Client: My target is a DUF7768 domain-containing protein from Bacillota: MSRTIPRAYVTAAWSKNPIVAKEEAKKYCRELVKEGYLPLCPILAFDGIFSTDDTESHKLFSEMSEDLLRRARFLVVCGSRQNAEVKDDIAIARKAKVIVTTLDGVIGL

My starting design is a 76-residue minibinder: SPVTPAERRQIEKYARAAKRLFNGVEIYKEEGDLKDAREAGERGFNELEREARKISPRVLAAVRKWFRKFRALMAS

Predicted complex (target, then binder):
Amino acid sequence: MSRTIPRAYVTAAWSKNPIVAKEEAKKYCRELVKEGYLPLCPILAFDGIFSTDDTESHKLFSEMSEDLLRRARFLVVCGSRQNAEVKDDIAIARKAKVIVTTLDGVIGL
Amino acid sequence: SPVTPAERRQIEKYARAAKRLFNGVEIYKEEGDLKDAREAGERGFNELEREARKISPRVLAAVRKWFRKFRALMAS
């Protein structure tokens, strides 16, 4: 019997305030853990690793984030807003056949 | 009639899968991809229905509840 924890990639229209964004991300990831998912969340996973002030760091962050998404089973759209970044993640998920859903879709009935 | 713990787990599993699928289809429709939303929903709900039918009438009913919501969504 193979047991793997389903990987769920978290996407949201993150607050521009990094403290607020990280607190929101932690909240979403806690919900996913409660529901039996392994959360993949780039703003938490790469926190403190890349400078946000230069093009090369932004590019690397995006490339590594996309790699995590392609390896996920689910893309979980969190929050009520869909900005350009969320829409880009949805498009990547569709091409990679990663299942798109919402946070409400993974929380119990 | 009473539901066994094993059947309850299957009802919950399939209801969750159906809910996940429905929420994903809503996203595709919201993005204006109505043809893709209909195709993904039809394929996904038909697969869930086939699997649920093999398990029990209650599991099948749980899937069909969300399948009806999907049909209503596509008609709106």

How does it sit on the target?

Consultant: Mostly through its first helix. Binder Arg16 and Lys19 form salt bridges with target Glu35 and Asp104, while binder Arg20 and Asn23 hydrogen-bond to target Tyr37 and Thr102. Further along, binder Ile27 and Tyr28 cover a largely nonpolar patch that includes target Val77, Ile90 and Val100. Beyond that helix, binder Asp33 and Asp36 pair with target Arg94. All structures and binding effects here are computed from modelled interfaces, not measured.

Client: Is the p.Asn23Gln variant likely to gain or lose affinity?

Consultant: It is predicted to lose affinity. Asn23 hydrogen-bonds to target Thr102 and rests against Gly105. Glutamine carries the same amide one carbon further out, but the variant has no reliable placement, so the cause is unclear.

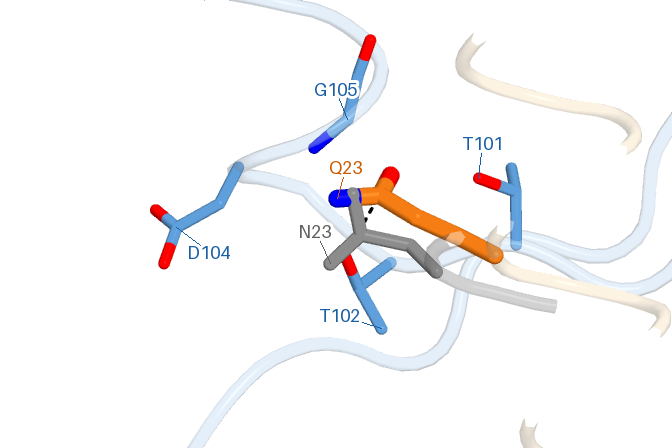
The p.Asn23Gln site near target Thr102 and Gly105, with the old side chain gray, the new one orange and target residues blue. The close-ups each come from a single predicted structure, whose polar contacts are dashed; the discussion ignores those that don't recur across predictions.

Client: Does p.Asn23Phe compromise binding relative to the start?

Consultant: No, it is a large predicted improvement and becomes the baseline. The ring gives up the hydrogen bond but lies against target Thr102, Asp104 and Gly105. Covering this surface seems to be worth more than one polar bond.

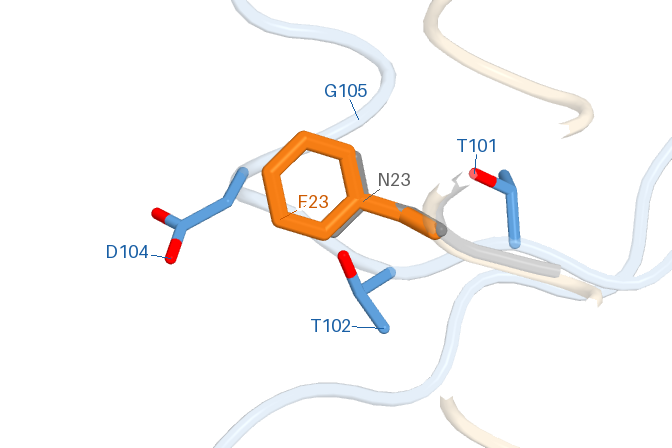
The p.Asn23Phe site with target Thr102, Asp104 and Gly105.

Client: I'm deciding whether to order p.Arg20Val. Does it bind better or worse than the baseline?

Consultant: Far worse, by prediction. Valine keeps the backbone hydrogen bond to target Thr101 and the contact with Phe74, but loses Tyr37 and Val106. Arginine's reach and polar tip probably both matter.

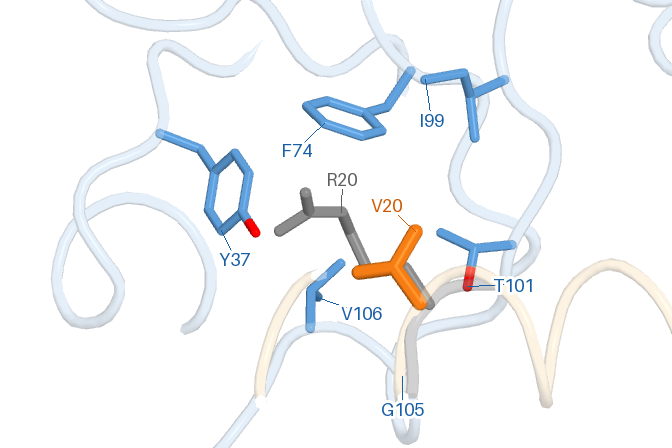
The p.Arg20Val site with target Tyr37, Phe74, Thr101 and Val106.

Client: What consequence does p.Asp36Thr have?

Consultant: Predicted binding becomes stronger, and the mutation joins the baseline. This second-helix position still lies against target Arg94, with a hydrogen bond replacing the salt bridge. That exchange alone doesn't explain the gain.

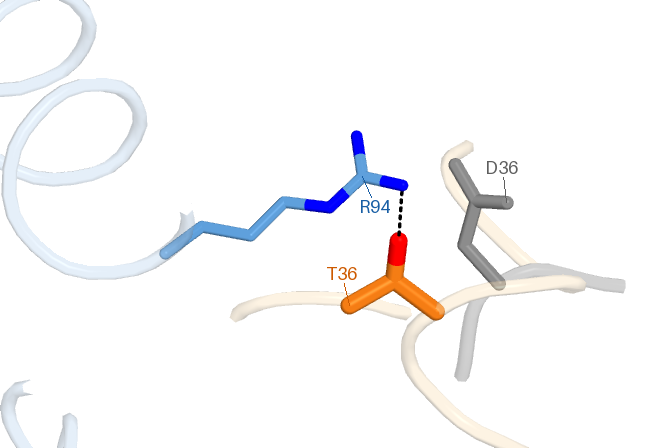
The p.Asp36Thr site with target Arg94.

Client: What would you anticipate from p.Glu26Lys?

Consultant: Essentially no change in computed binding, so the baseline keeps Glu26. Neither side chain makes lasting contact with the target from this first-helix position, which may be why reversing the charge is tolerated.

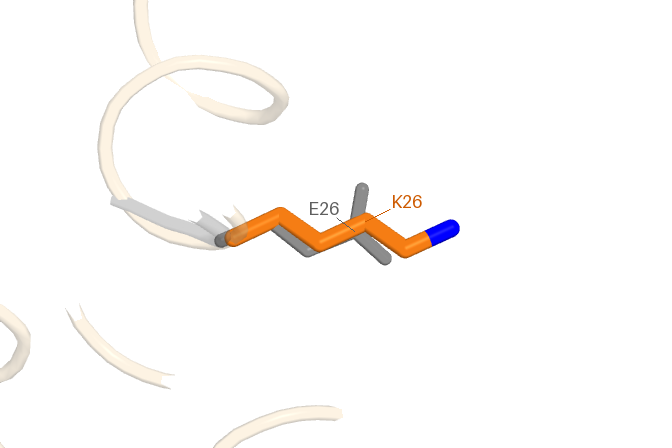
The p.Glu26Lys site, with no target residue close enough to draw.

Client: Is binding gained or reduced with p.Arg16Met?

Consultant: Reduced, in the prediction. Arg16 holds target Glu35 through both a salt bridge and a hydrogen bond to its backbone. Methionine touches target Val106, Gly108 and Leu109, but that packing apparently cannot replace the polar links.

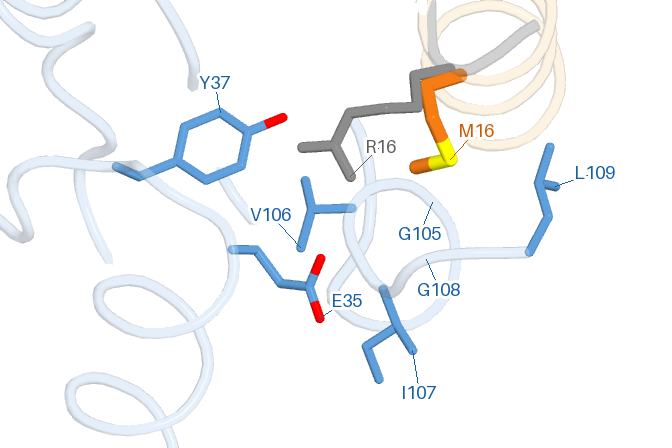
The p.Arg16Met site with target Glu35, Val106, Gly108 and Leu109.

Client: How do you assess affinity with p.Arg16Asn?

Consultant: A loss is expected, so Arg16 stays. Asparagine hydrogen-bonds to the backbone of target Leu109 and leaves Glu35 behind. Together with methionine, this suggests the position needs a long, positively charged side chain.

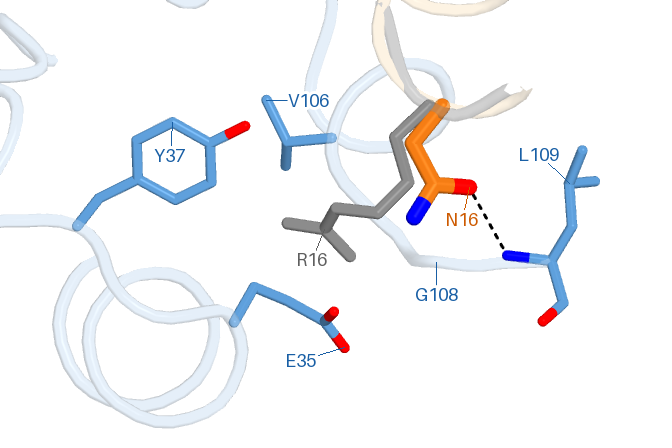
The p.Arg16Asn site with target Glu35 and Leu109.

Client: Does p.Ile27Leu compromise binding?

Consultant: No, modelled binding improves, and Leu27 is carried forward. It keeps target Val77 and Thr102, trading Ile90 and Val100 for Gln82. The two side chains are the same size and branch differently, so shape is the likely reason.

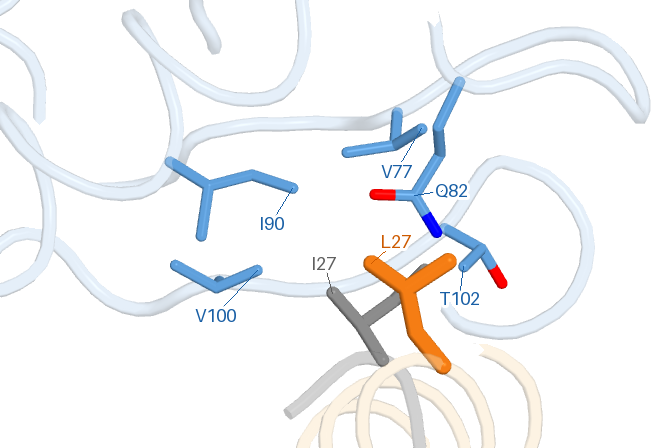
The p.Ile27Leu site with target Val77, Gln82, Ile90, Val100 and Thr102.

Client: If I order p.Glu31Gln, should I expect better or worse binding?

Consultant: Neither; it is predicted to be about the same, and the baseline stands. Late in the first helix, Glu31 forms a salt bridge with target Lys87. Glutamine instead hydrogen-bonds to target Gln82, while binder Asp33 picks up a salt bridge with target Arg94. These changes may cancel out.

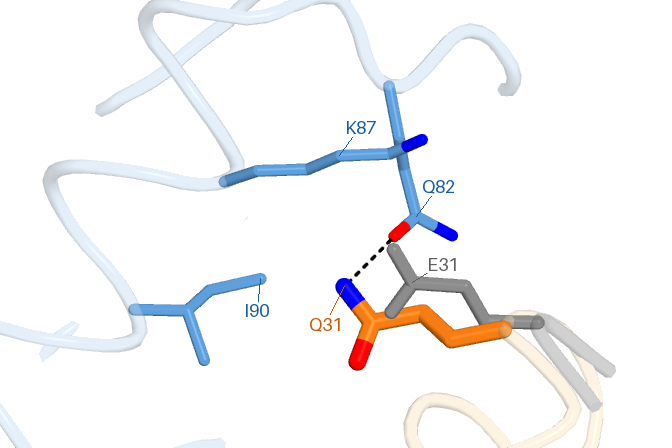
The p.Glu31Gln site with target Gln82 and Lys87.

Client: What does p.Phe23Glu do to binding?

Consultant: Computed binding becomes weaker. The ring's contacts with target Asp104 and Gly105 disappear, glutamate finds no stable partner, and the binder sits differently. A negative charge may be unwelcome so near Asp104.

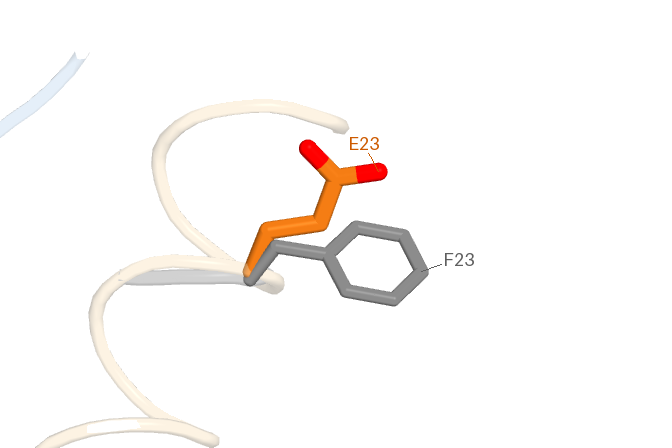
The p.Phe23Glu site, with the old binder laid onto the new pose and no target residue close enough to draw.

Client: What would you anticipate from p.Arg16Met together with p.Leu27Gln?

Consultant: A decline in predicted binding. The binder shifts position, Met16 touches only target Gly108, and Gln27 loses leucine's hold on target Val77, Gln82 and Thr102. Methionine is unfavorable alone, so glutamine's share can't be separated out.

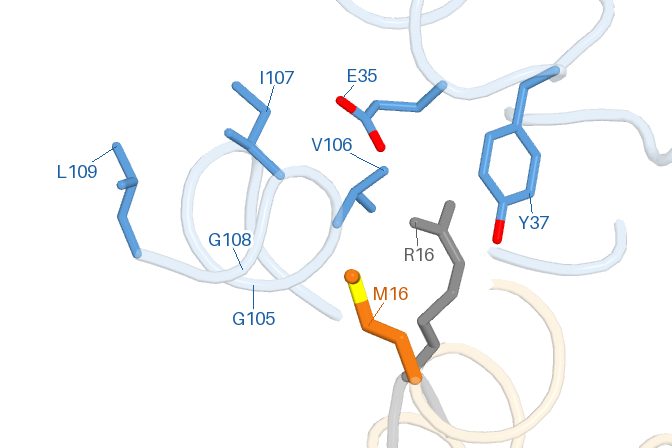
The p.Arg16Met site in the double variant, with target Glu35, Tyr37 and Gly108.

Client: Is binding gained or reduced with p.Leu27Tyr?

Consultant: Greatly reduced, according to the prediction. Tyrosine still meets target Val77 and Thr102, with Ile90 replacing Gln82, so the contacts hardly explain the drop. Its bulky ring and hydroxyl may fit poorly where leucine nestles.

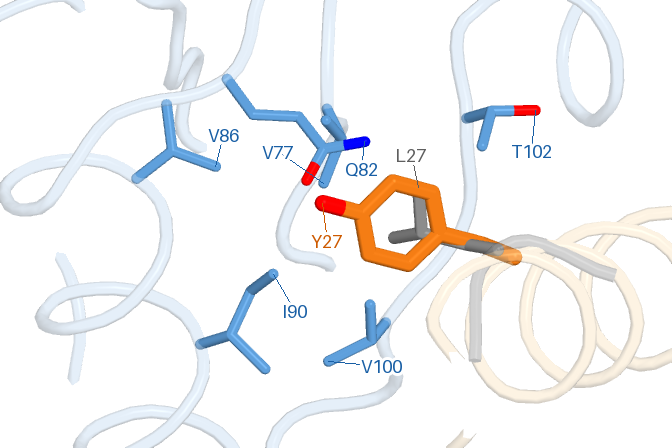
The p.Leu27Tyr site with target Val77, Gln82, Ile90 and Thr102.

Client: Is p.Phe23Tyr likely to gain or lose affinity?

Consultant: Likely neither; predicted affinity holds, and Phe23 stays. Both rings rest on target Asp104 and Gly105, suggesting that the ring does the work and the hydroxyl adds little.

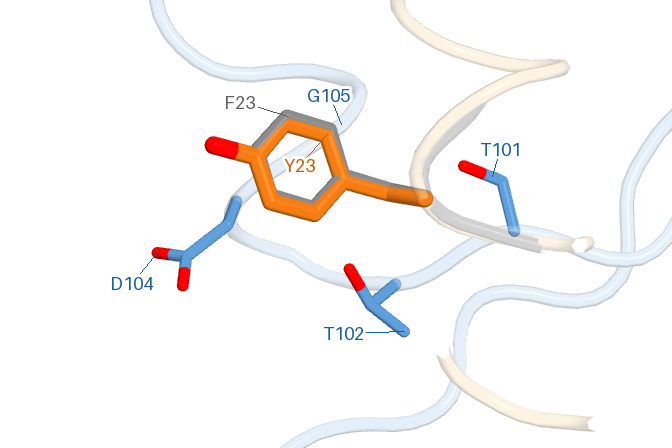
The p.Phe23Tyr site with target Asp104 and Gly105.

Client: Does p.Glu31Leu compromise binding relative to the baseline?

Consultant: No, it is a predicted improvement and is kept. Leucine gives up the salt bridge with target Lys87 but stays against Gln82. Binder Tyr28 also regains target Ile90, and binder Asp33 pairs with target Arg94. Since glutamine removes the same charge without benefit, leucine's nonpolar surface is the likelier cause.

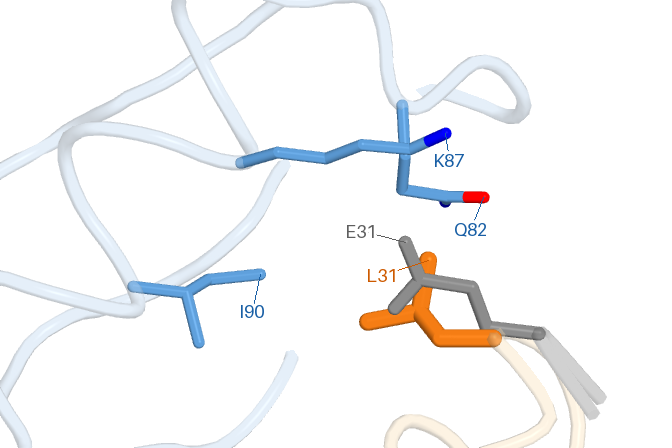
The p.Glu31Leu site with target Gln82, Lys87 and Ile90.

Client: I'm considering ordering p.Phe23Asp. Is it better or worse?

Consultant: Worse; modelled binding drops. Aspartate hydrogen-bonds to target Thr102 and the Gly105 backbone, but loses the ring's contact with Asp104. Those bonds seem a poor substitute for an aromatic surface, especially beside a like charge.

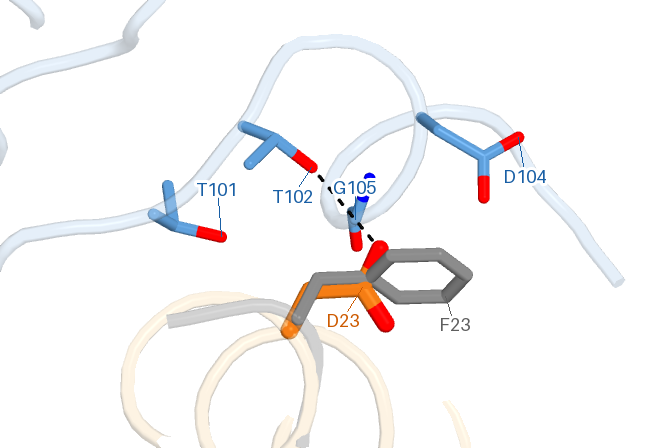
The p.Phe23Asp site with target Thr102, Asp104 and Gly105.

Client: What consequence do p.Glu26Lys and p.Ala40Asp have together?

Consultant: Predicted binding becomes stronger, and both enter the baseline. Lys26 has no regular target partner. On the second helix, Asp40 forms a salt bridge with target Arg94, which alanine doesn't engage. Binder Asp33 loses its bridge to that arginine, while binder Tyr28 trades packing against it and target Val100 for a hydrogen bond to it. Because p.Glu26Lys alone is neutral on an earlier baseline, Asp40 probably supplies the gain.

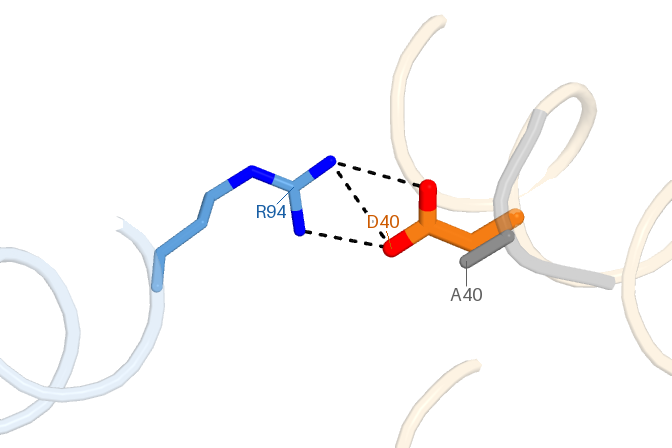
The p.Ala40Asp site with target Arg94.

Client: What outcome would you anticipate for p.Phe67Arg?

Consultant: Essentially no change in predicted binding, so Phe67 stays. Neither residue consistently reaches the target from the binder's third helix.

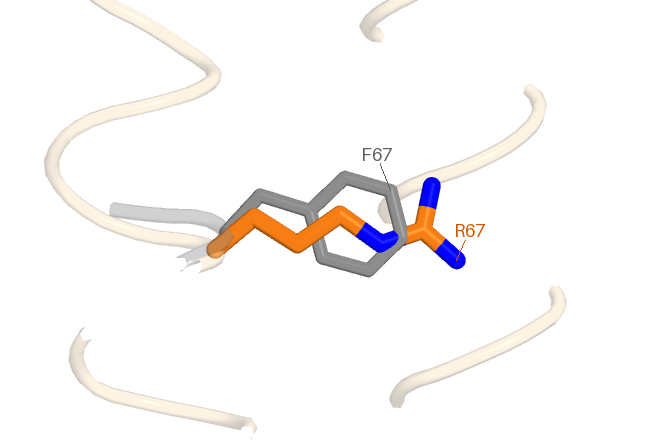
The p.Phe67Arg site, with no target residue close enough to draw.

Client: Which design ranks best overall?

Consultant: The one combining p.Asn23Phe, p.Glu26Lys, p.Ile27Leu, p.Glu31Leu, p.Asp36Thr and p.Ala40Asp. Its interface is modelled with confidence, and it is predicted to bind far better than the start: SPVTPAERRQIEKYARAAKRLFFGVKLYKELGDLKTAREDGERGFNELEREARKISPRVLAAVRKWFRKFRALMAS

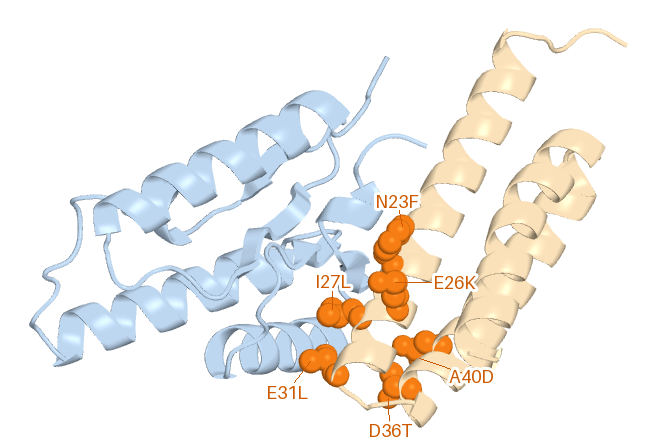
The whole final complex, with the target pale blue, the binder pale orange and side chains that differ from the start as orange spheres.

Client: So what does this target want from a binder?

Consultant: The predictions favor a first helix that combines polar anchors with nonpolar packing. Binder Arg16 and Arg20 reach target Glu35 and Tyr37, while binder Lys19 bonds to the backbone of target Ile107. Binder position 23 does best with an aromatic ring over target Asp104 and Gly105. Leucine is favored at binder position 27, against target Val77 and Thr102, and at position 31, against target Gln82. Around target Arg94, the favored arrangement has a hydrogen bond from binder Tyr28 and a salt bridge from binder Asp40, with threonine at position 36.

The predictions argue against shorter, uncharged replacements for either binder arginine, acids or amides at position 23, and tyrosine at position 27. The charge changes at binder positions 26 and 67, away from the interface, offer no predicted benefit on their own.